Designing a minibinder against a Paenibacillus VOC domain-containing protein

The target is a VOC domain-containing protein from Paenibacillus, possibly just one domain of it: MMNEKEATLIKPELGGYFLYVRDLKKAIQMYCSLFEFPVKEEEVLFGHLYFMPNGIIIDSNDMEGRPIPEWLPVSLKLSTTDINTAFNYVQELGFNIVYGIDRSPIVSWFLFKDPDGNTLMMCEDHK

The starting design is a minibinder of 70 residues: SMTEAERRAEIRARIKSLEDDREVFRYIVEYLREKYARTGNEQDAKAKKATEEGIGLIEFRIAAAKAQLQ

Nothing here rests on a binding experiment; every structure and every outcome is a prediction.

Step 1. We begin with Y31N/Q43I/K46L, one swap in the binder's first helix and two in its second. The starting design has no reliable placement on the target, so we cannot say what the old residues touch. The variant ranks about level with it. Its placement is just as uncertain, and the starting design remains the running best.

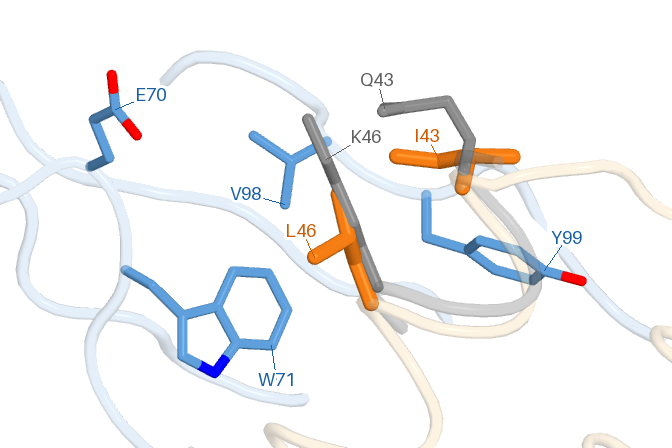
Binder swaps K46L and Q43I near target E70, W71, V98 and Y99, with old side chains gray, new ones orange and target residues blue. Only one of the repeated predictions is pictured each time, with dashes for its possible hydrogen bonds; the description keeps to bonds found in a majority of the models.

Step 2. D21F/E53N removes an acid from each helix, bringing in an aromatic ring and a neutral amide. Neither acid has a known partner at this point. Predicted binding is weaker. With no trustworthy pose before or after, contacts cannot explain the drop, and we keep neither swap.

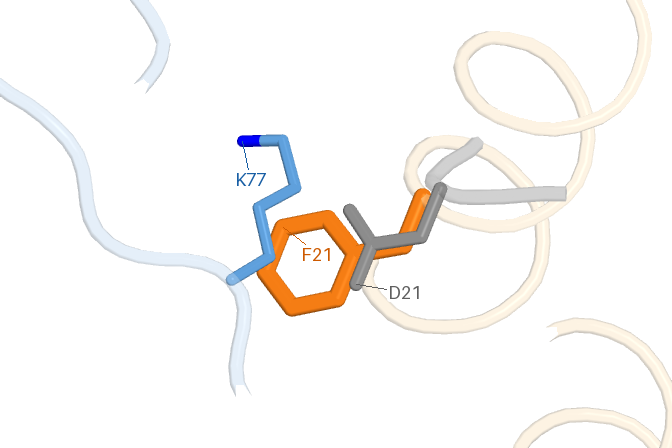
Binder swap D21F beside target K77.

Step 3. D44G strips the side chain from an aspartate in the second helix, whose contacts are likewise unknown. This is expected to hurt, and we leave it behind. The binder still has no settled position. Glycine tends to destabilize helices, which may contribute.

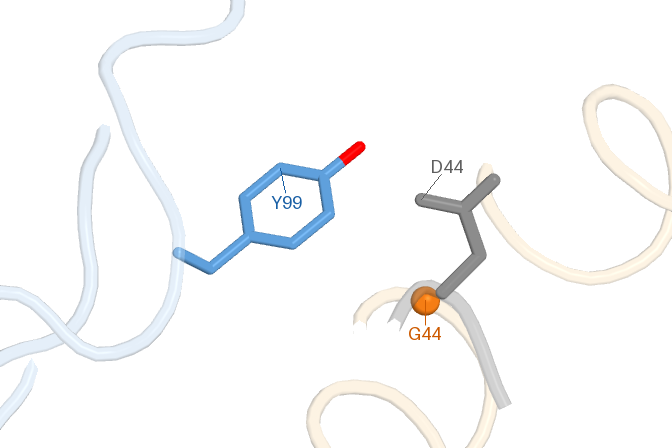
Binder swap D44G beside target Y99.

Step 4. F25L/I28Y moves aromatic bulk along the first helix, shrinking one hydrophobic side chain and enlarging another, neither with an assignable partner. The pair scores below the running best. The docking stays ambiguous, so we cannot point to a cause, and both swaps are dropped.

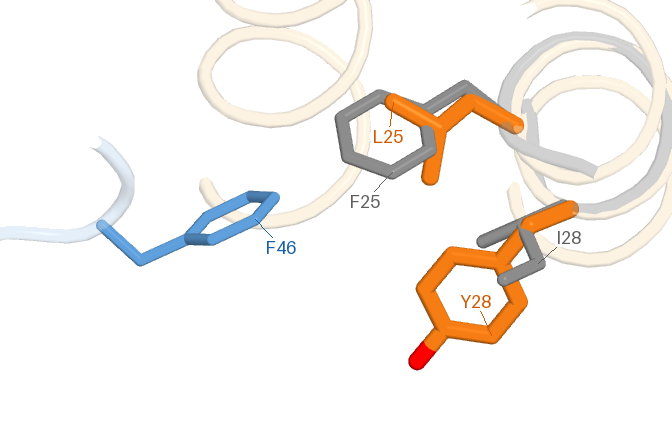
Binder swaps F25L and I28Y near target F46, with the old binder laid onto the new pose.

Step 5. L57V/R61N shortens two side chains a turn apart in the second helix and removes a positive charge. Again, we have no dependable contacts for the old residues. Predicted affinity falls. No clear binding mode emerges to tell us why, and we stay with the starting design.

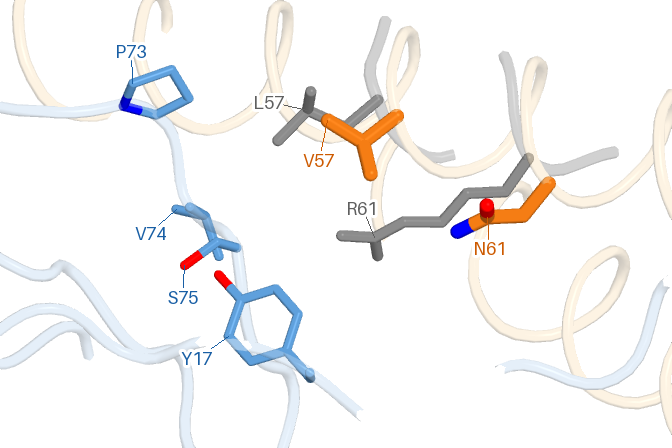
Binder swaps L57V and R61N near target Y17, P73, V74 and S75.

Step 6. Q43L/Q68A replaces two glutamines in the second helix, both without known partners. The variant ranks higher and becomes the running best. We now have a well-defined complex: binder L43 lies against target W71 and Y99, and binder A68 meets target E13. Leucine plausibly suits those aromatic rings better than a polar amide does, and both new residues favor a helix. But the swaps arrive together, so neither gets sole credit. Isoleucine at 43, with different companions in step 1, brought no such gain.

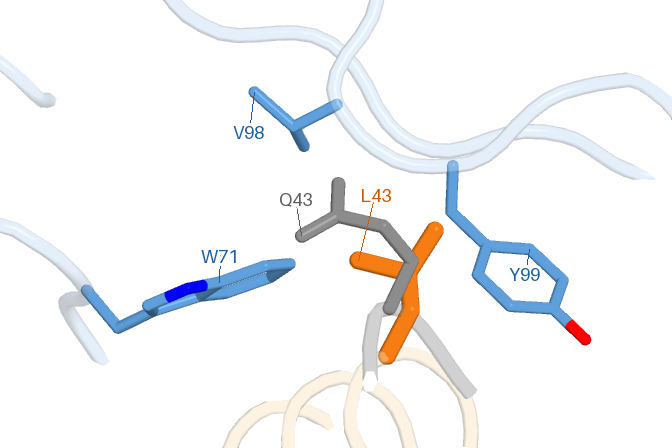
Binder swap Q43L among target W71, V98 and Y99.

Step 7. Now we take F25L alone. In the first helix, binder F25 rests against target V74, K77 and M121. Predicted binding is essentially unchanged. Leucine keeps K77 and M121 but loses V74, while binder V24 picks up target K77 and binder T51 picks up target M121. Those gains may offset the smaller side chain, suggesting that the ring is dispensable here. The running best keeps F25.

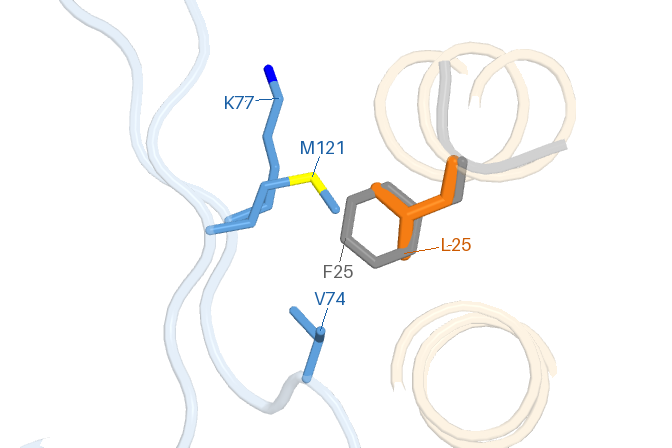
Binder swap F25L with target V74, K77 and M121.

Step 8. Next comes D21N/L32H/R61Y. In the first helix, D21 forms a salt bridge with target K77, and L32 sits against target Y99 and W109. In the second, R61 lies along target Y17 and hydrogen-bonds to the backbone of target S75. The variant scores far below the running best and is discarded. The binder no longer has a definite placement. Neutralizing the acid, putting a polar ring on a hydrophobic patch and removing the arginine could each do damage, and this step cannot separate them.

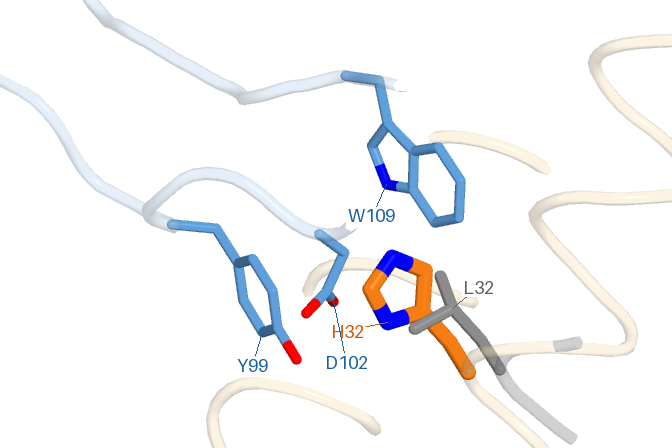
Binder swap L32H with target Y99, D102 and W109.

Step 9. D20E/R26K/L57I makes three conservative swaps. D20 and R26, in the first helix, have no lasting contact with the target, while L57, in the second, touches target S75. Predicted affinity rises, and we carry all three forward. Binder E20 and K26 still have no regular partner, I57 still meets target S75, and binder T51 gains target M121. Glutamate's greater helix propensity or a subtle change in fit could be responsible, but the contacts do not single out a cause.

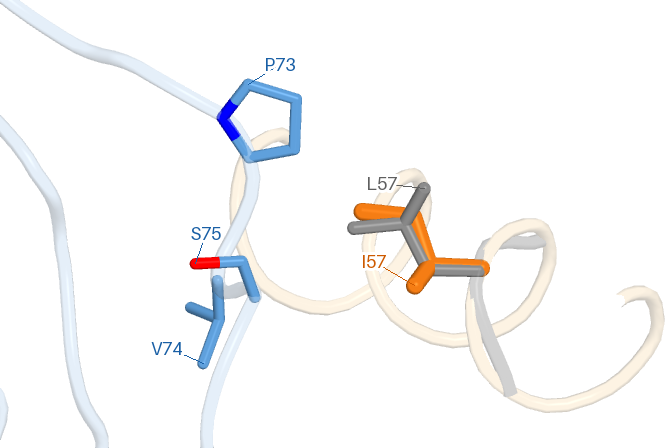
Binder swap L57I beside target P73, V74 and S75.

Step 10. L32F puts an aromatic ring in place of the first-helix leucine that contacts target Y99 and W109. Predicted binding is much weaker, so L32 stays. This one swap is enough to leave the pose unresolved. Phenylalanine is hydrophobic too, so the likely problem is size or shape. Histidine, another flat ring, was part of the similar collapse in step 8.

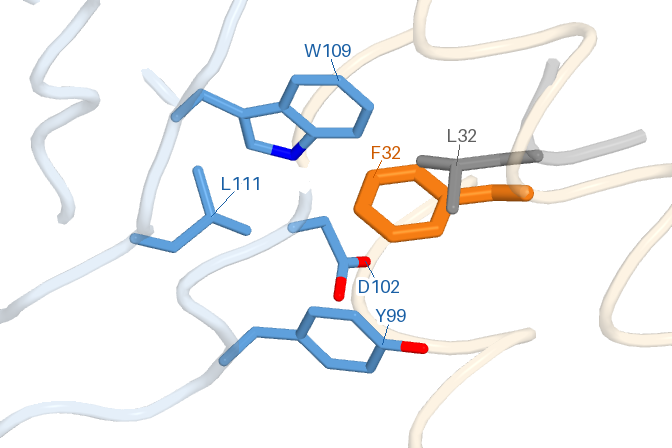
Binder swap L32F with target Y99, D102, W109 and L111.

Step 11. A50D introduces a charge in the second helix. Binder A50 nestles against target W71, and its backbone hydrogen-bonds to the backbone of target V74. The swap is expected to hurt badly, and we reject it. The model can no longer place the binder with confidence. Where two backbones come this close, there is probably little room for a larger side chain and little water to stabilize a carboxylate.

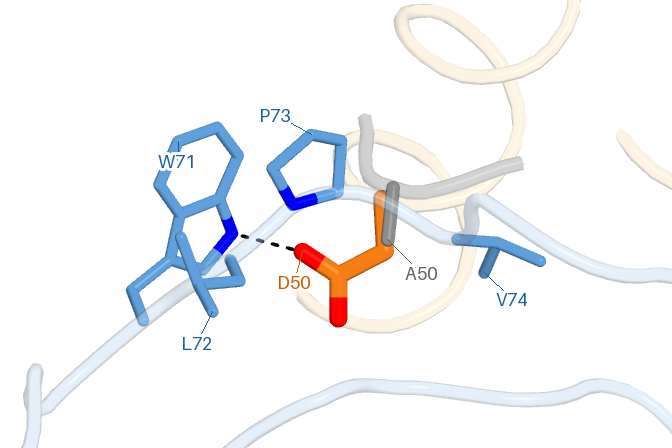
Binder swap A50D beside target W71, L72, P73 and V74.

Step 12. R61P changes the second-helix arginine that contacts target Y17 and the backbone of target S75. The variant ranks lower, and we retain R61. Proline loses those partners and only grazes target L14. Farther along, binder A64 lets go of target L14 and binder A68 of target E13, although binder I11 gains target P12. The arginine's reach probably matters, consistent with the losses in steps 5 and 8, and proline may also bend the end of the helix.

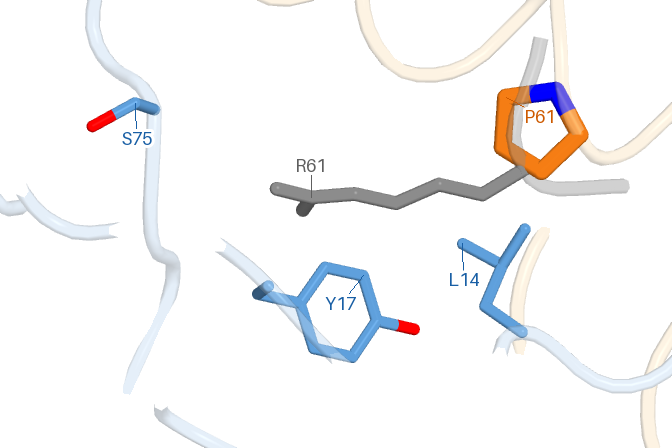
Binder swap R61P with target L14, Y17 and S75.

Step 13. T3S removes a methyl group in the loop before the first helix, where threonine makes no persistent target contact. It scores above the running best and takes its place. Serine makes no such contact either, but binder I57, far along the chain, now reaches target P73. Any effect is presumably indirect, and the contacts do not show how it arises.

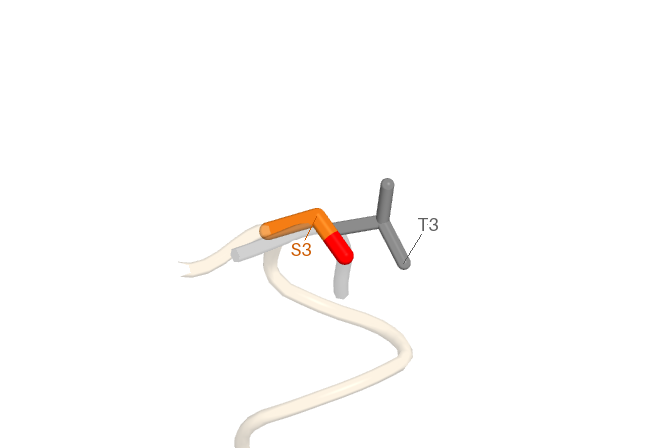
Binder swap T3S, with no target residue close enough to be drawn.

Step 14. Consider D44Y/A68Q, both in the second helix. Binder D44 hydrogen-bonds to target Y99, and binder A68 touches target P12 and E13. Predicted affinity falls sharply, and neither swap is kept. Binder Y44 leans on Y99 without the hydrogen bond, binder K35 loses its own hydrogen bond to Y99, and binder T51 loses target M121. Binder Q68 keeps alanine's partners and adds a hydrogen bond to the backbone of target P12. Disrupted bonding around Y99 is the more visible explanation, and glycine at 44 also did worse in step 3. Still, Q68 may share the blame, since it undoes part of step 6.

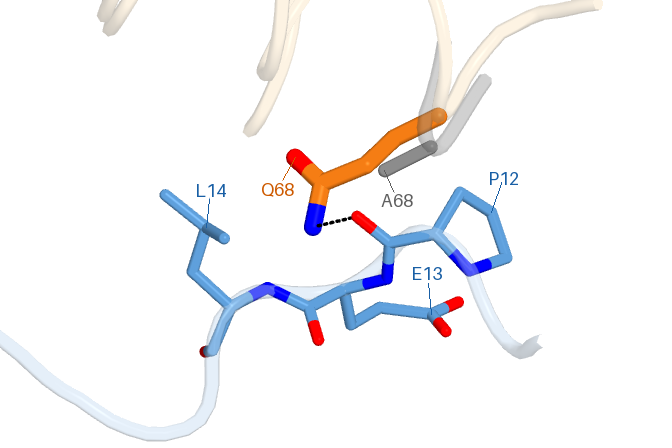
Binder swap A68Q with target P12, E13 and L14.

Step 15. E10R reverses a charge in the first helix, at a position with no sustained target contact. This is expected to help, and it joins the running best. The arginine finds no consistent partner either, so contacts leave the gain unexplained. A shift in the binder's surface charge or helix stability is one possibility.

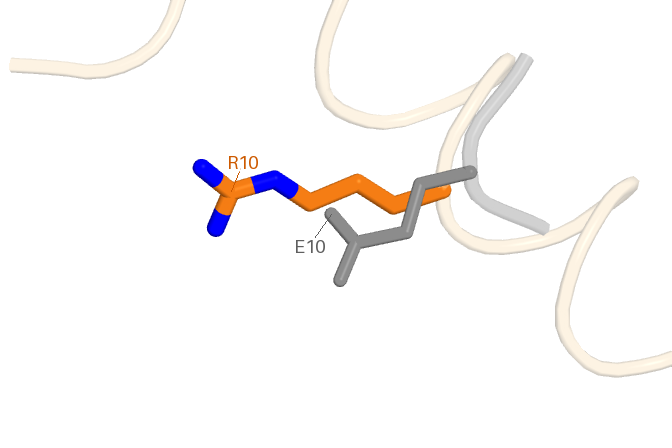
Binder swap E10R, with no target residue near enough to show.

Step 16. R7Q/I11V changes two residues a turn apart in the first helix. Binder R7 lies against target E13 and forms a salt bridge with it, while binder I11 only brushes that residue. Predicted binding is stronger, and we keep both swaps. The salt bridge is gone, but Q7 and V11 both rest against target E13, binder R8 gains target P12, and binder A65 gains target L14. The smaller side chains may together let this target loop settle closer, outweighing an ion pair that was probably exposed to water.

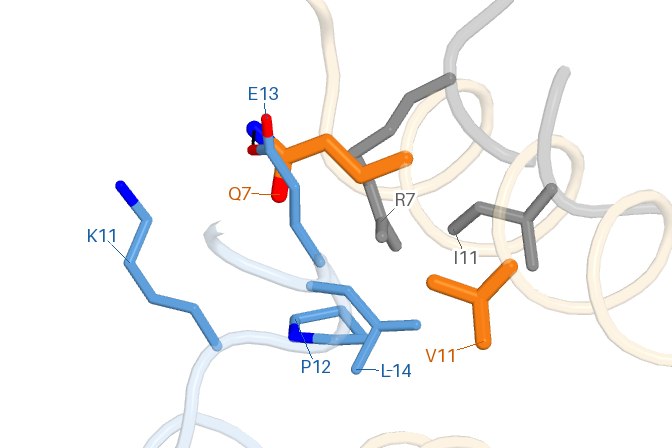
Binder swaps R7Q and I11V with target K11, P12, E13 and L14.

The design from step 16 is the best overall. It carries T3S/R7Q/E10R/I11V/D20E/R26K/Q43L/L57I/Q68A, ranks far higher than the start, and has a confidently predicted interface.

Its sequence is: SMSEAEQRARVRARIKSLEEDREVFKYIVEYLREKYARTGNELDAKAKKATEEGIGIIEFRIAAAKAALQ

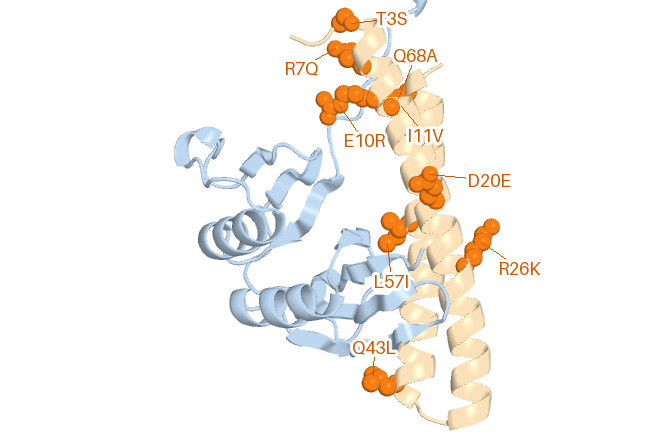
The final complex, with the target pale blue, the binder pale orange and side chains that differ from the start as orange spheres.

So what does this target want? The predictions favor hydrophobic side chains of the right size over its W71, V74, Y99, V107, W109 and M121. The binder supplies leucines at 32 and 43, isoleucine at 28, phenylalanine or leucine at 25, and a small alanine at 50, where the backbones meet. Binder Y27 and Y31 cover the region around target S104, hydrogen-bonding to S104 and D102 respectively, though neither is tested alone.

Around that core, the modelled interface uses matched polar groups. Binder D21 pairs with target K77, binder K46 with target E70, and binder K35 with target D102. Binder K35 and D44 hydrogen-bond to target Y99, and binder R61 reaches target Y17 and the S75 backbone, with binder I57 alongside. Facing the target's P12 to L14 loop, the preferred combination is modest in size: binder Q7, V11, A65 and A68.

The predictions argue most strongly against a bulky ring at binder position 32 and an acid at 50. They also disfavor proline at 61 and glycine at 44 and, on the evidence of combined swaps only, tyrosine at 44 or losing the acid at 21. Positions away from the interface deserve attention too, since S3 and R10 each improve predicted binding without holding on to the target themselves.